# Side-chain swaps in a minibinder against a Bacteroidota thioredoxin domain protein

A surface made largely of loops presents a binder with exposed backbone groups and polar side chains that water already satisfies. The site considered here, on a thioredoxin domain-containing protein from Bacteroidota, is mostly of this kind. It combines an acidic loop, a lysine-bearing strand of loop and a few nonpolar residues, and an 89-residue minibinder must repay the cost of displacing water from them.

Target sequence: MKKTILTCLLLFTGYLTVKAYLVSQRANASRIEVNAMAEGYSVGSVVEDFTLKNVDNKDVKLSDYSTAKGFIVVFTCNTCPVAKAYQDRVVALNAEYASKGYPVIAINTNDPVASPGDTFEKMQERAKEKSFSFPYLQDVNQVVTKQFGAAHTPTVFILKKTDQGNVVKYMGAIDNDQDESNPTRSTFVKNAVDDLIQGKSPAITTTKAIGCSVKWKKA

Starting binder: SEEEKKAKKKKALRKAAEKKLKVYEKKGGENDKKRAAVIRKLLENLGKDSEKVIKYIKELIKLFNENWDDQDNSDDAAQFRAALREVLQ

Predicted starting complex, target first:
């Protein structure tokens, strides 16, 4: 009788300890996820390398680009009408700047369950339809999107490769003319990359990334 | 048909414009008032005077571009601009 009661007490206290630990770990994980969404990178941040699956089923890393001088990282998606309006300009940015050492790396930000038009297969179809000559990467767990702090599509981060790593030099919109109605528009991304290629700091380092909200995975 | 497609685009634009008009009227900032005024003219002419509709769409786009960082960054705003683009085509 005394041994049975002691055994039940030890099992019960072990259950409560494991349960408390698991609840604490879940609460901490939720807090870290919320903080990552609120903070992200700023101009001057050193970006962590990442590995994401490209539409050709191969993994892509920033560190695989041994000859790149920097990157035009575009957080985008299939379904946002603002992102769609910019797709041809993203193709044009890669066509102009990849050979100058600033290739485009496009990342789909959306959870494919929350946004069925953003599944990997739909990404493959869009890349073929629009003849993407750059990687179009799936961030299925949205870890890279959260690390960067992208909240709308499209959002651009221009990175300069340095001895310290890849440093954010610009973040924001592609330009101020979504509908291509003004030929004298402010070409934010083009101007920033041109400054960097000339050995200058960008004159404008941040603009508002106007677009659709990222479609987050439900908890 | 082409006429059915155009009617659908105008109906979608009317719905999106009416929704955004309410948002701009509630916010009441200087640029919000300018946007609301042009949206009212757009709505008055939609389905009546196609040349004026195109004129007011272009005026709205100019207001958005000139005050880029002052824009409402909601999904409703993105849908409204998409509806404007569809009618311009």
């Amino acid at each position: 009788m005394k041994k049975t009661i002691l055994t039940c007490l030890l099992l019960f206290t072990g259950y409560l300890t494991v349960k408390a630990y698991l609840v604490s770990q879940r609460a901490n994980a939720s807090r870290i996820e919320v903080n990552a969404m609120a903070e992200g990178y700023s101009v001057g941040s050193v970006v962590e390398d990442f590995t994401l699956k490209n539409v050709d089923n191969k993994d892509v890393k920033l560190s695989d680009y041994s000859t790149a001088k920097g990157f035009i990282v575009v957080f985008t998606c299939n379904t946002c009408p603002v992102a769609k309006a910019y797709q041809d300009r993203v193709v044009a940015l890669n066509a102009e700047y990849a050979s100058k050492g600033y290739p485009v790396i496009a990342i789909n930000t959306n959870d494919p369950v929350a946004s069925p038009g953003d599944t990997f297969e739909k990404m493959q179809e869009r890349a073929k339809e629009k003849s993407f000559s750059f990687p179009y990467l799936q961030d299925v767990n949205q870890v890279v999107t959260k690390q960067f702090g992208a909240a709308h599509t499209p959002t651009v981060f221009i990175l300069k490769k340095t001895d310290q790593g890849n440093v954010v030099k610009y973040m924001g919109a592609i330009d101020n003319d979504q509908d291509e109605s003004n030929p004298t528009r402010s070409t934010f991304v083009k101007n920033a990359v041109d400054d960097l290629i000339q050995g200058k700091s960008p004159a404008i380092t941040t603009t508002k990334a106007i677009g659709c909200s990222v479609k987050w995975k439900k908890a | 048909s082409e006429e059915e497609k155009k009617a659908k685009k105008k109906k979608a634009l009317r719905k999106a414009a009416e929704k955004k008009l309410k948002v701009y009227e509630k916010k009441g900032g200087e640029n919000d008032k300018k946007r609301a005024a042009v949206i009212r003219k757009l709505l008055e002419n939609l389905g009546k005077d196609s040349e004026k509709v195109i004129k007011y769409i272009k005026e709205l786009i100019k207001l958005f571009n000139e005050n880029w960082d002052d824009q409402d960054n909601s999904d409703d705003a993105a849908q409204f601009r998409a509806a404007l683009r569809e009618v311009l085509q």

All structures and outcomes here reflect a predictive model's reading of the interface, not laboratory measurement. Each variant carries one swap in the binder and is compared with the parent, the best design up to that point.

## The helix 3 contact and the binder loop

N65S shortens a residue in binder helix 3 that packs on target N176 and hydrogen-bonds to both N176 and D177. The variant is predicted to engage the target less strongly than the parent, here the starting design. Serine keeps only a hydrogen bond to the N176 backbone, and binder D69 loses part of its hold on target K208. The small hydroxyl probably cannot span the partners that the amide reaches.

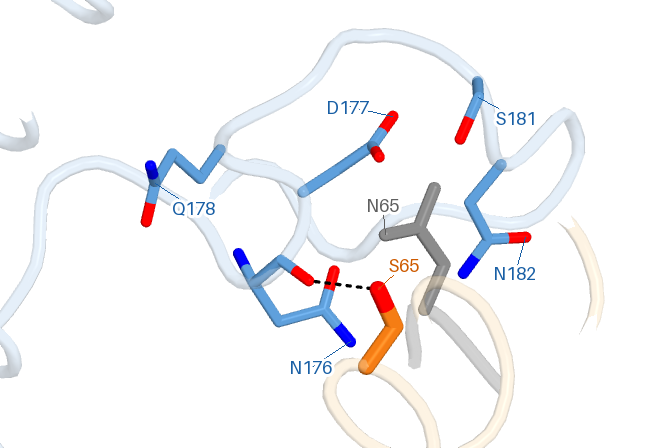
N65S near target N176 and D177, with the old side chain in gray, the new one in orange and target residues in blue. These views use one predicted model apiece and draw its polar contacts as dashes; the text goes by what most predictions agree on, which may be fewer bonds.

N73Q lengthens a loop residue that hydrogen-bonds to target H152 and the backbone of A209 and G211, while packing on H152, K208 and I210. The swap is expected to weaken binding. Glutamine retains the A209 bond and some packing but loses the bonds to H152 and G211, and binder R85 loses its salt bridge to target D179. Since the amide itself is unchanged, the extra methylene likely carries it out of register.

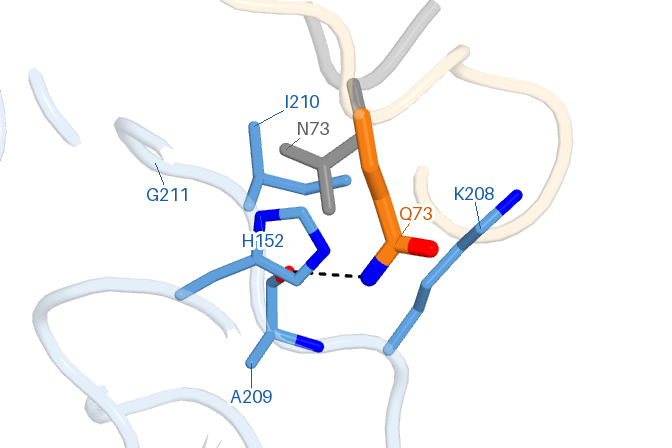
N73Q with target H152 and K208 through G211.

## Helix 4 and the adjoining loop

Q79W places a large aromatic side chain in binder helix 4, where glutamine only grazes target P81. Set against the parent, the variant shows superior predicted binding. Tryptophan packs on P81, and binder D75 gains contact with target C212. A flat indole suits the nonpolar face of a proline ring, which plausibly explains the gain. Q79W becomes the parent.

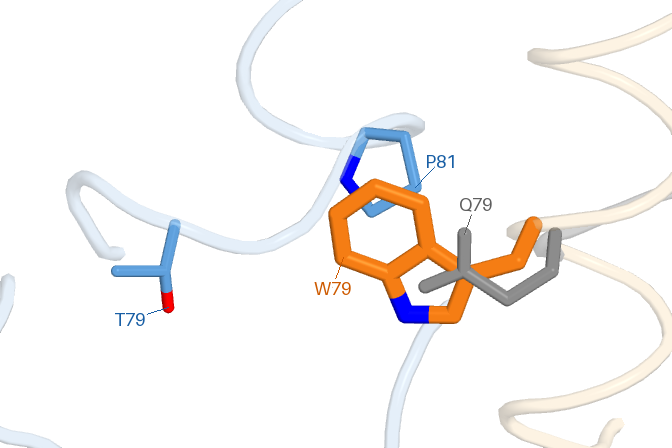
Q79W beside target T79 and P81.

N73F replaces the amide that links target H152 to the A209 and G211 backbone with a phenyl ring. The swap sharply reduces predicted affinity. Phenylalanine still packs on target K208 and I210, but the position's hydrogen bonds vanish, as does a backbone bond from binder Q71 to K208. Nonpolar contact appears to be a poor substitute for these polar links.

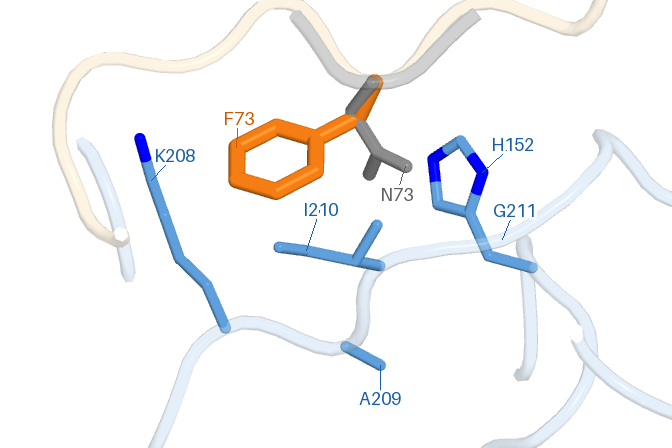
N73F with target H152, K208, I210 and neighboring residues.

D69E extends an acidic loop residue that, in the current parent, makes only marginal contact with target K208. In the model, this variant engages the target more strongly than the parent. Glutamate packs on target T207 and K208 and hydrogen-bonds to the K208 backbone, while binder N65 gains packing on target D177. With the charge unchanged, added reach is the likely benefit. The swap is kept, so the parent now carries Q79W and D69E.

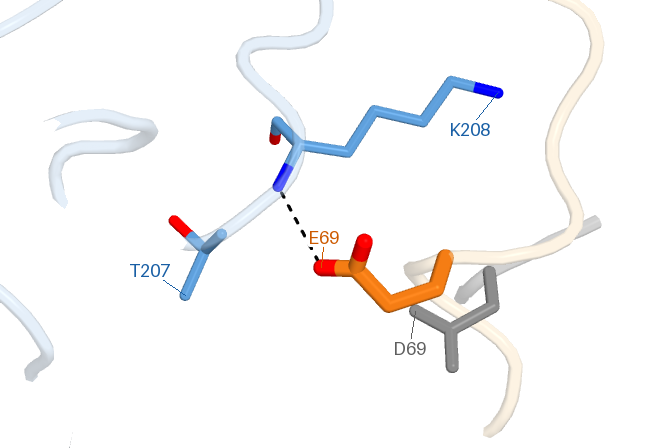
D69E alongside target T207 and K208.

D75P alters a helix 4 residue that packs on target C212, hydrogen-bonds to the S213 backbone and forms a salt bridge with K215. It is expected to weaken binding severely, and the model finds no reliable placement for the binder. Proline lacks both the carboxylate and a backbone NH and also constrains the chain, so lost contacts and local distortion could each contribute.

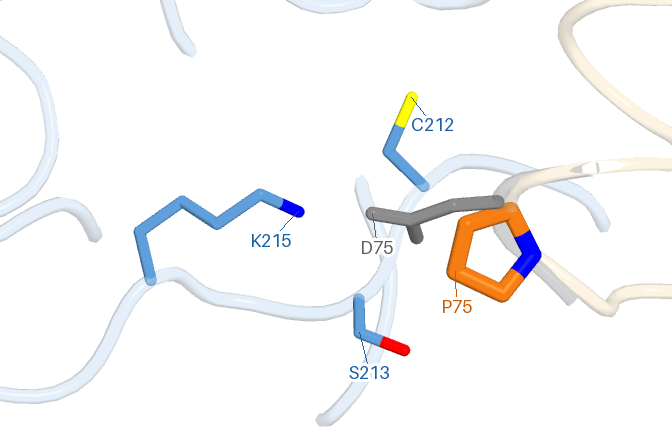
D75P superimposed on the parent's pose, near target C212, S213 and K215.

## Polar positions facing the target's loops

N65T puts a branched hydroxyl side chain in place of the asparagine that packs on and hydrogen-bonds to target N176 and D177. Compared with the parent, its predicted binding is inferior. Threonine merely brushes target N176, D177 and N182, and new hydrogen bonds from binder E69 and R81 do not make up the difference. As with serine, a short hydroxyl seems unable to stand in for the amide.

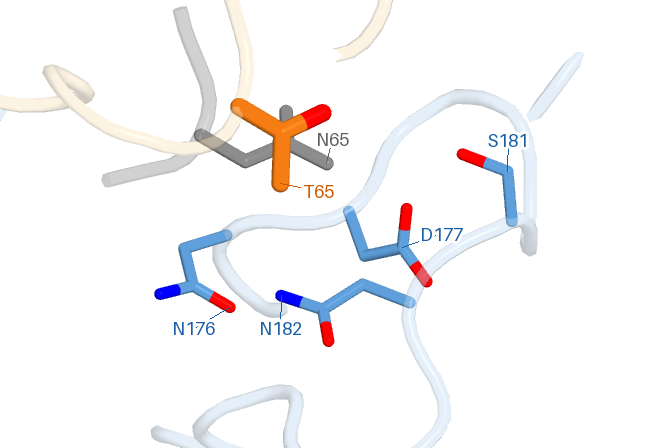
N65T with target N176, D177, S181 and N182.

S74L enlarges a binder loop residue that has only faint contact with target G211. The swap greatly reduces predicted affinity, leaving no dependable bound arrangement. The serine's slight contact does not explain so large an effect. Leucine may crowd the loop or disturb its shape between N73 and D75.

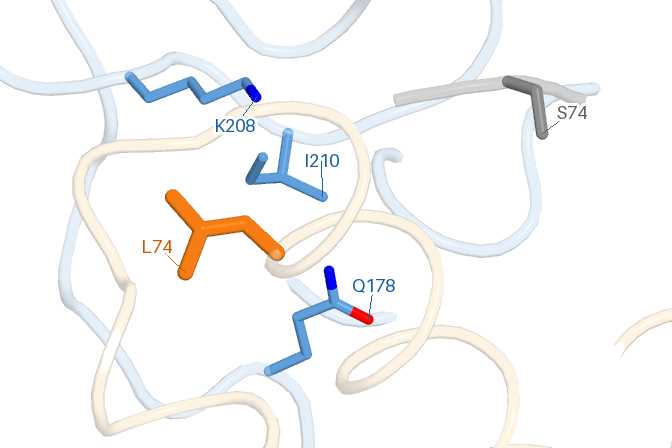
S74L overlaid on the parent's pose, with target Q178, K208 and I210.

N73T offers a shorter polar group in place of the asparagine that bridges target H152 and the A209 and G211 backbone. The variant is modelled as engaging the target less strongly than the parent. Threonine hydrogen-bonds to H152 and packs on H152 and K208, but loses A209, I210 and G211. Together with the glutamine result, this suggests that the site needs both sides of the bridge.

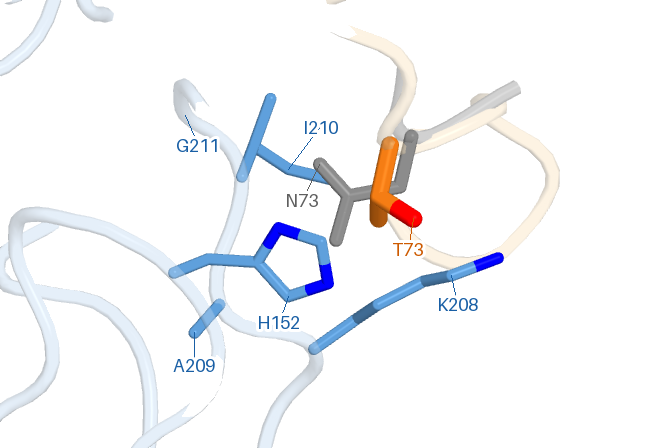
N73T with target H152 and the K208 to G211 segment.

## Around target P81 and K208

A78W adds bulk to helix 4, where alanine lies in light contact with target P81, V82, G211 and C212. The swap is expected to weaken binding. Tryptophan packs on target V82, Q178, I210, G211 and C212 and hydrogen-bonds to the G211 backbone, and some new bonds form elsewhere. However, binder N65 loses target D177, and binder W68 loses its bond to the K208 backbone. The ring probably makes room for itself at the expense of better-placed contacts.

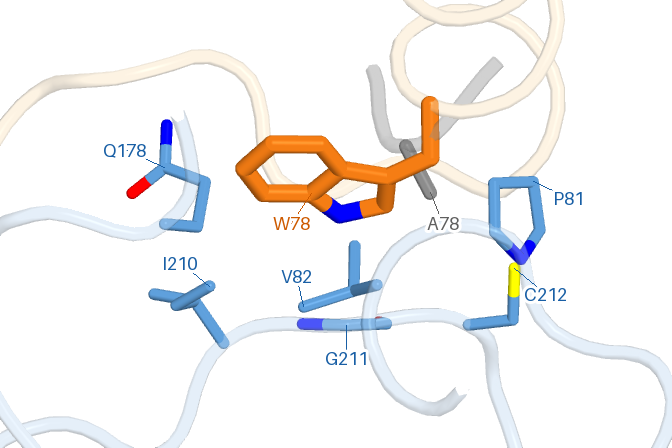
A78W among target P81, V82, Q178 and I210 through C212.

E69R reverses the charge of the residue that packs on target T207 and K208 and bonds to the K208 backbone. Against the parent, predicted binding is inferior. Arginine hardly reaches K208, and the same N65 and W68 contacts are lost as in A78W. A positive side chain beside a lysine is probably unfavorable, and it cannot accept a hydrogen bond as the carboxylate can.

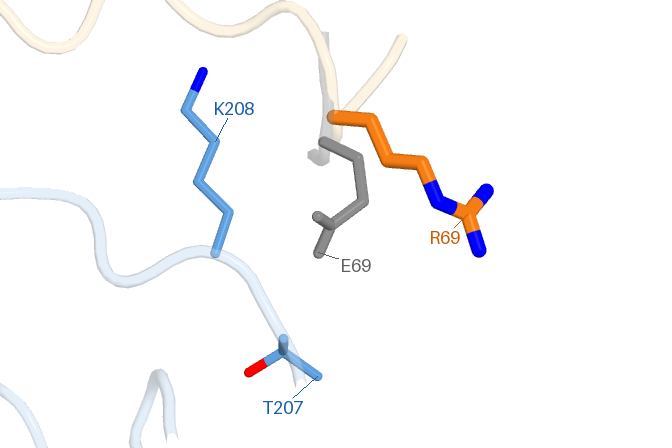
E69R next to target T207 and K208.

## The acidic loop and the lysine-bearing segment

R81K keeps the positive charge of a helix 4 residue that, in the parent, forms a salt bridge with target D179. The swap strongly reduces predicted affinity, and no credible pose emerges. Charge alone thus seems insufficient. Arginine's longer reach and broad guanidinium group may be needed to meet the acidic loop.

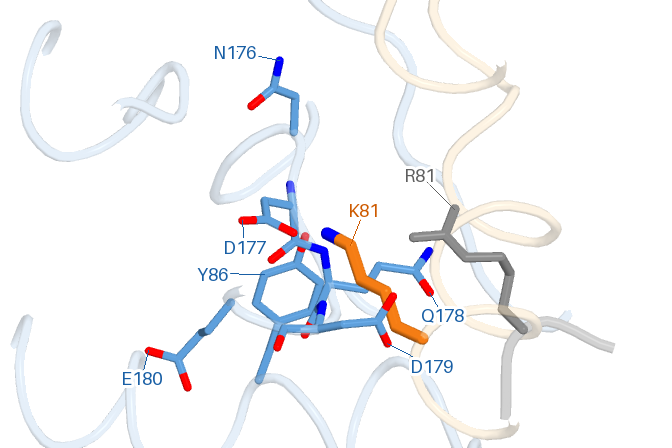
R81K placed on the parent's pose, with target Y86 and N176 through E180.

I61V trims a methyl group from a helix 3 residue that packs on target D179. The variant is predicted to engage the target far less strongly than the parent. The binder shifts, valine makes no stable target contact, and binder N65 stops packing on target D177. The lost D179 contact seems too modest to explain this, so isoleucine may also support the binder's own helix packing.

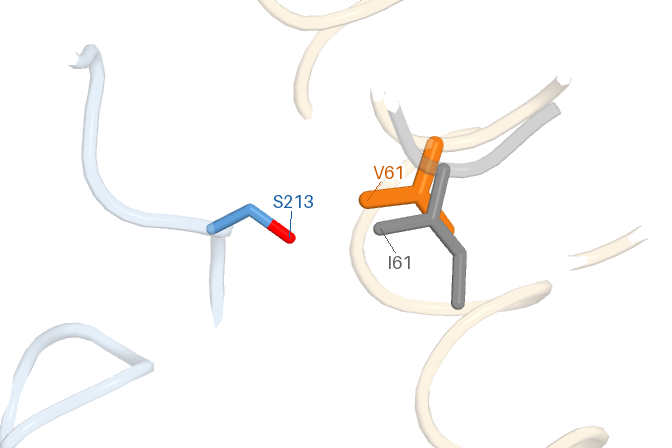
I61V with the parent superimposed on the variant's pose, and target S213 drawn.

E69H substitutes an imidazole for the glutamate lying against target T207 and K208. It is expected to weaken binding greatly, and the model cannot settle on a bound position. Histidine lacks the negative charge and flexible reach that seem to suit this spot, though the contacts do not explain why it fares worse than arginine.

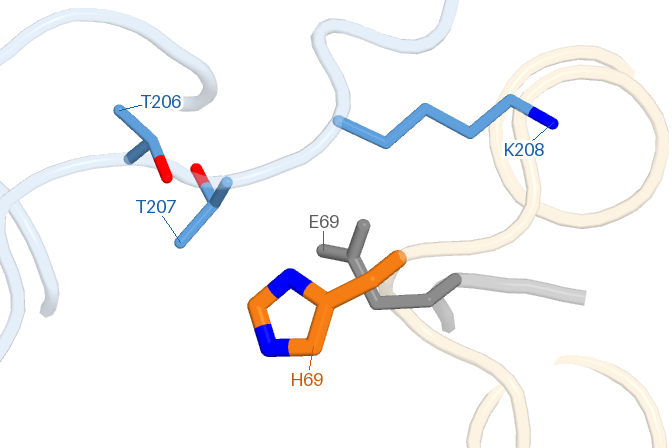
E69H overlaid on the parent's pose, near target T206, T207 and K208.

N73H brings a polar ring to the position that bonds to target H152 and the A209 and G211 backbone. Relative to the parent, its predicted binding is far inferior. The pose moves, histidine finds no lasting partner, and binder N65 loses packing on target D177. Both rings tried here fare worse than glutamine or threonine, suggesting a space that tolerates rigid bulk poorly.

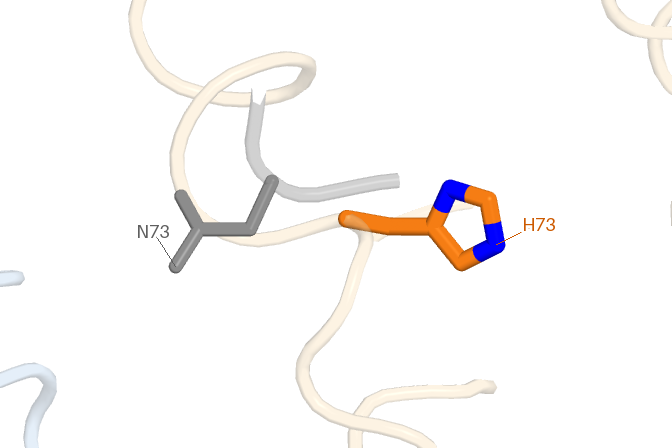
N73H with the parent superimposed on the variant's pose, and no target residue near enough to draw.

I61H replaces the isoleucine resting on target D179 with a polar aromatic residue. The swap markedly reduces predicted affinity. The binder is displaced, histidine holds no consistent target contact, and binder E69 loses target T207 and K208. With the valine result, this implies that isoleucine's particular size and shape matter.

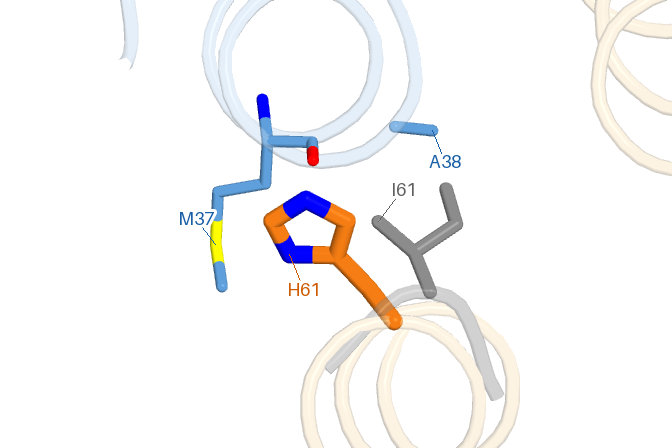
I61H with the parent superimposed on the variant's pose, near target M37 and A38.

## The resulting interface

The best design combines Q79W and D69E. It is predicted to bind far better than the starting design, and its interface is modelled with confidence.

Final binder: SEEEKKAKKKKALRKAAEKKLKVYEKKGGENDKKRAAVIRKLLENLGKDSEKVIKYIKELIKLFNENWEDQDNSDDAAWFRAALREVLQ

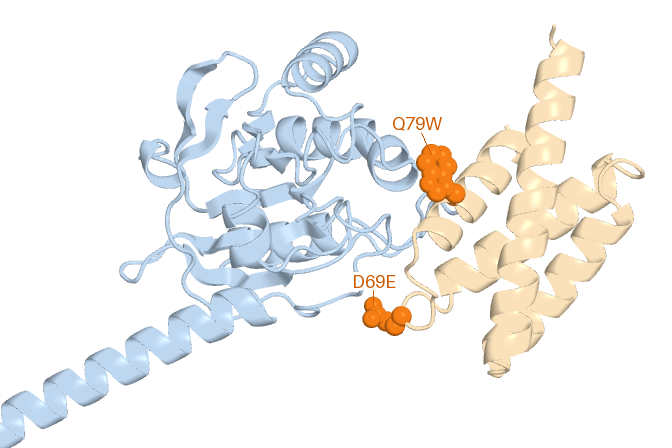
The final complex, with the target in pale blue, the binder in pale orange and the side chains changed from the start as orange spheres.

The predictions favor closely fitted polar side chains against the target's loops. Asparagine suits binder position 65, facing target N176 and D177, and position 73, bridging target H152 and the A209 and G211 backbone. Glutamate at 69 reaches target T207 and K208, aspartate at 75 pairs with target K215, and arginine at 81 pairs with target D179, on which binder I61 also rests. Binder W68, Q71, A82 and R85 contribute further contacts but are untested.

Added aromatic bulk is favored at binder position 79, against target P81, while positions 74 and 78 appear better left small. The predictions argue against rings at 73, arginine or histidine at 69, proline at 75 and histidine at 61. They also discourage the seemingly mild swaps N65S, N65T, N73Q, N73T, R81K and I61V, suggesting that this target is as sensitive to a side chain's length and shape as to its chemical class.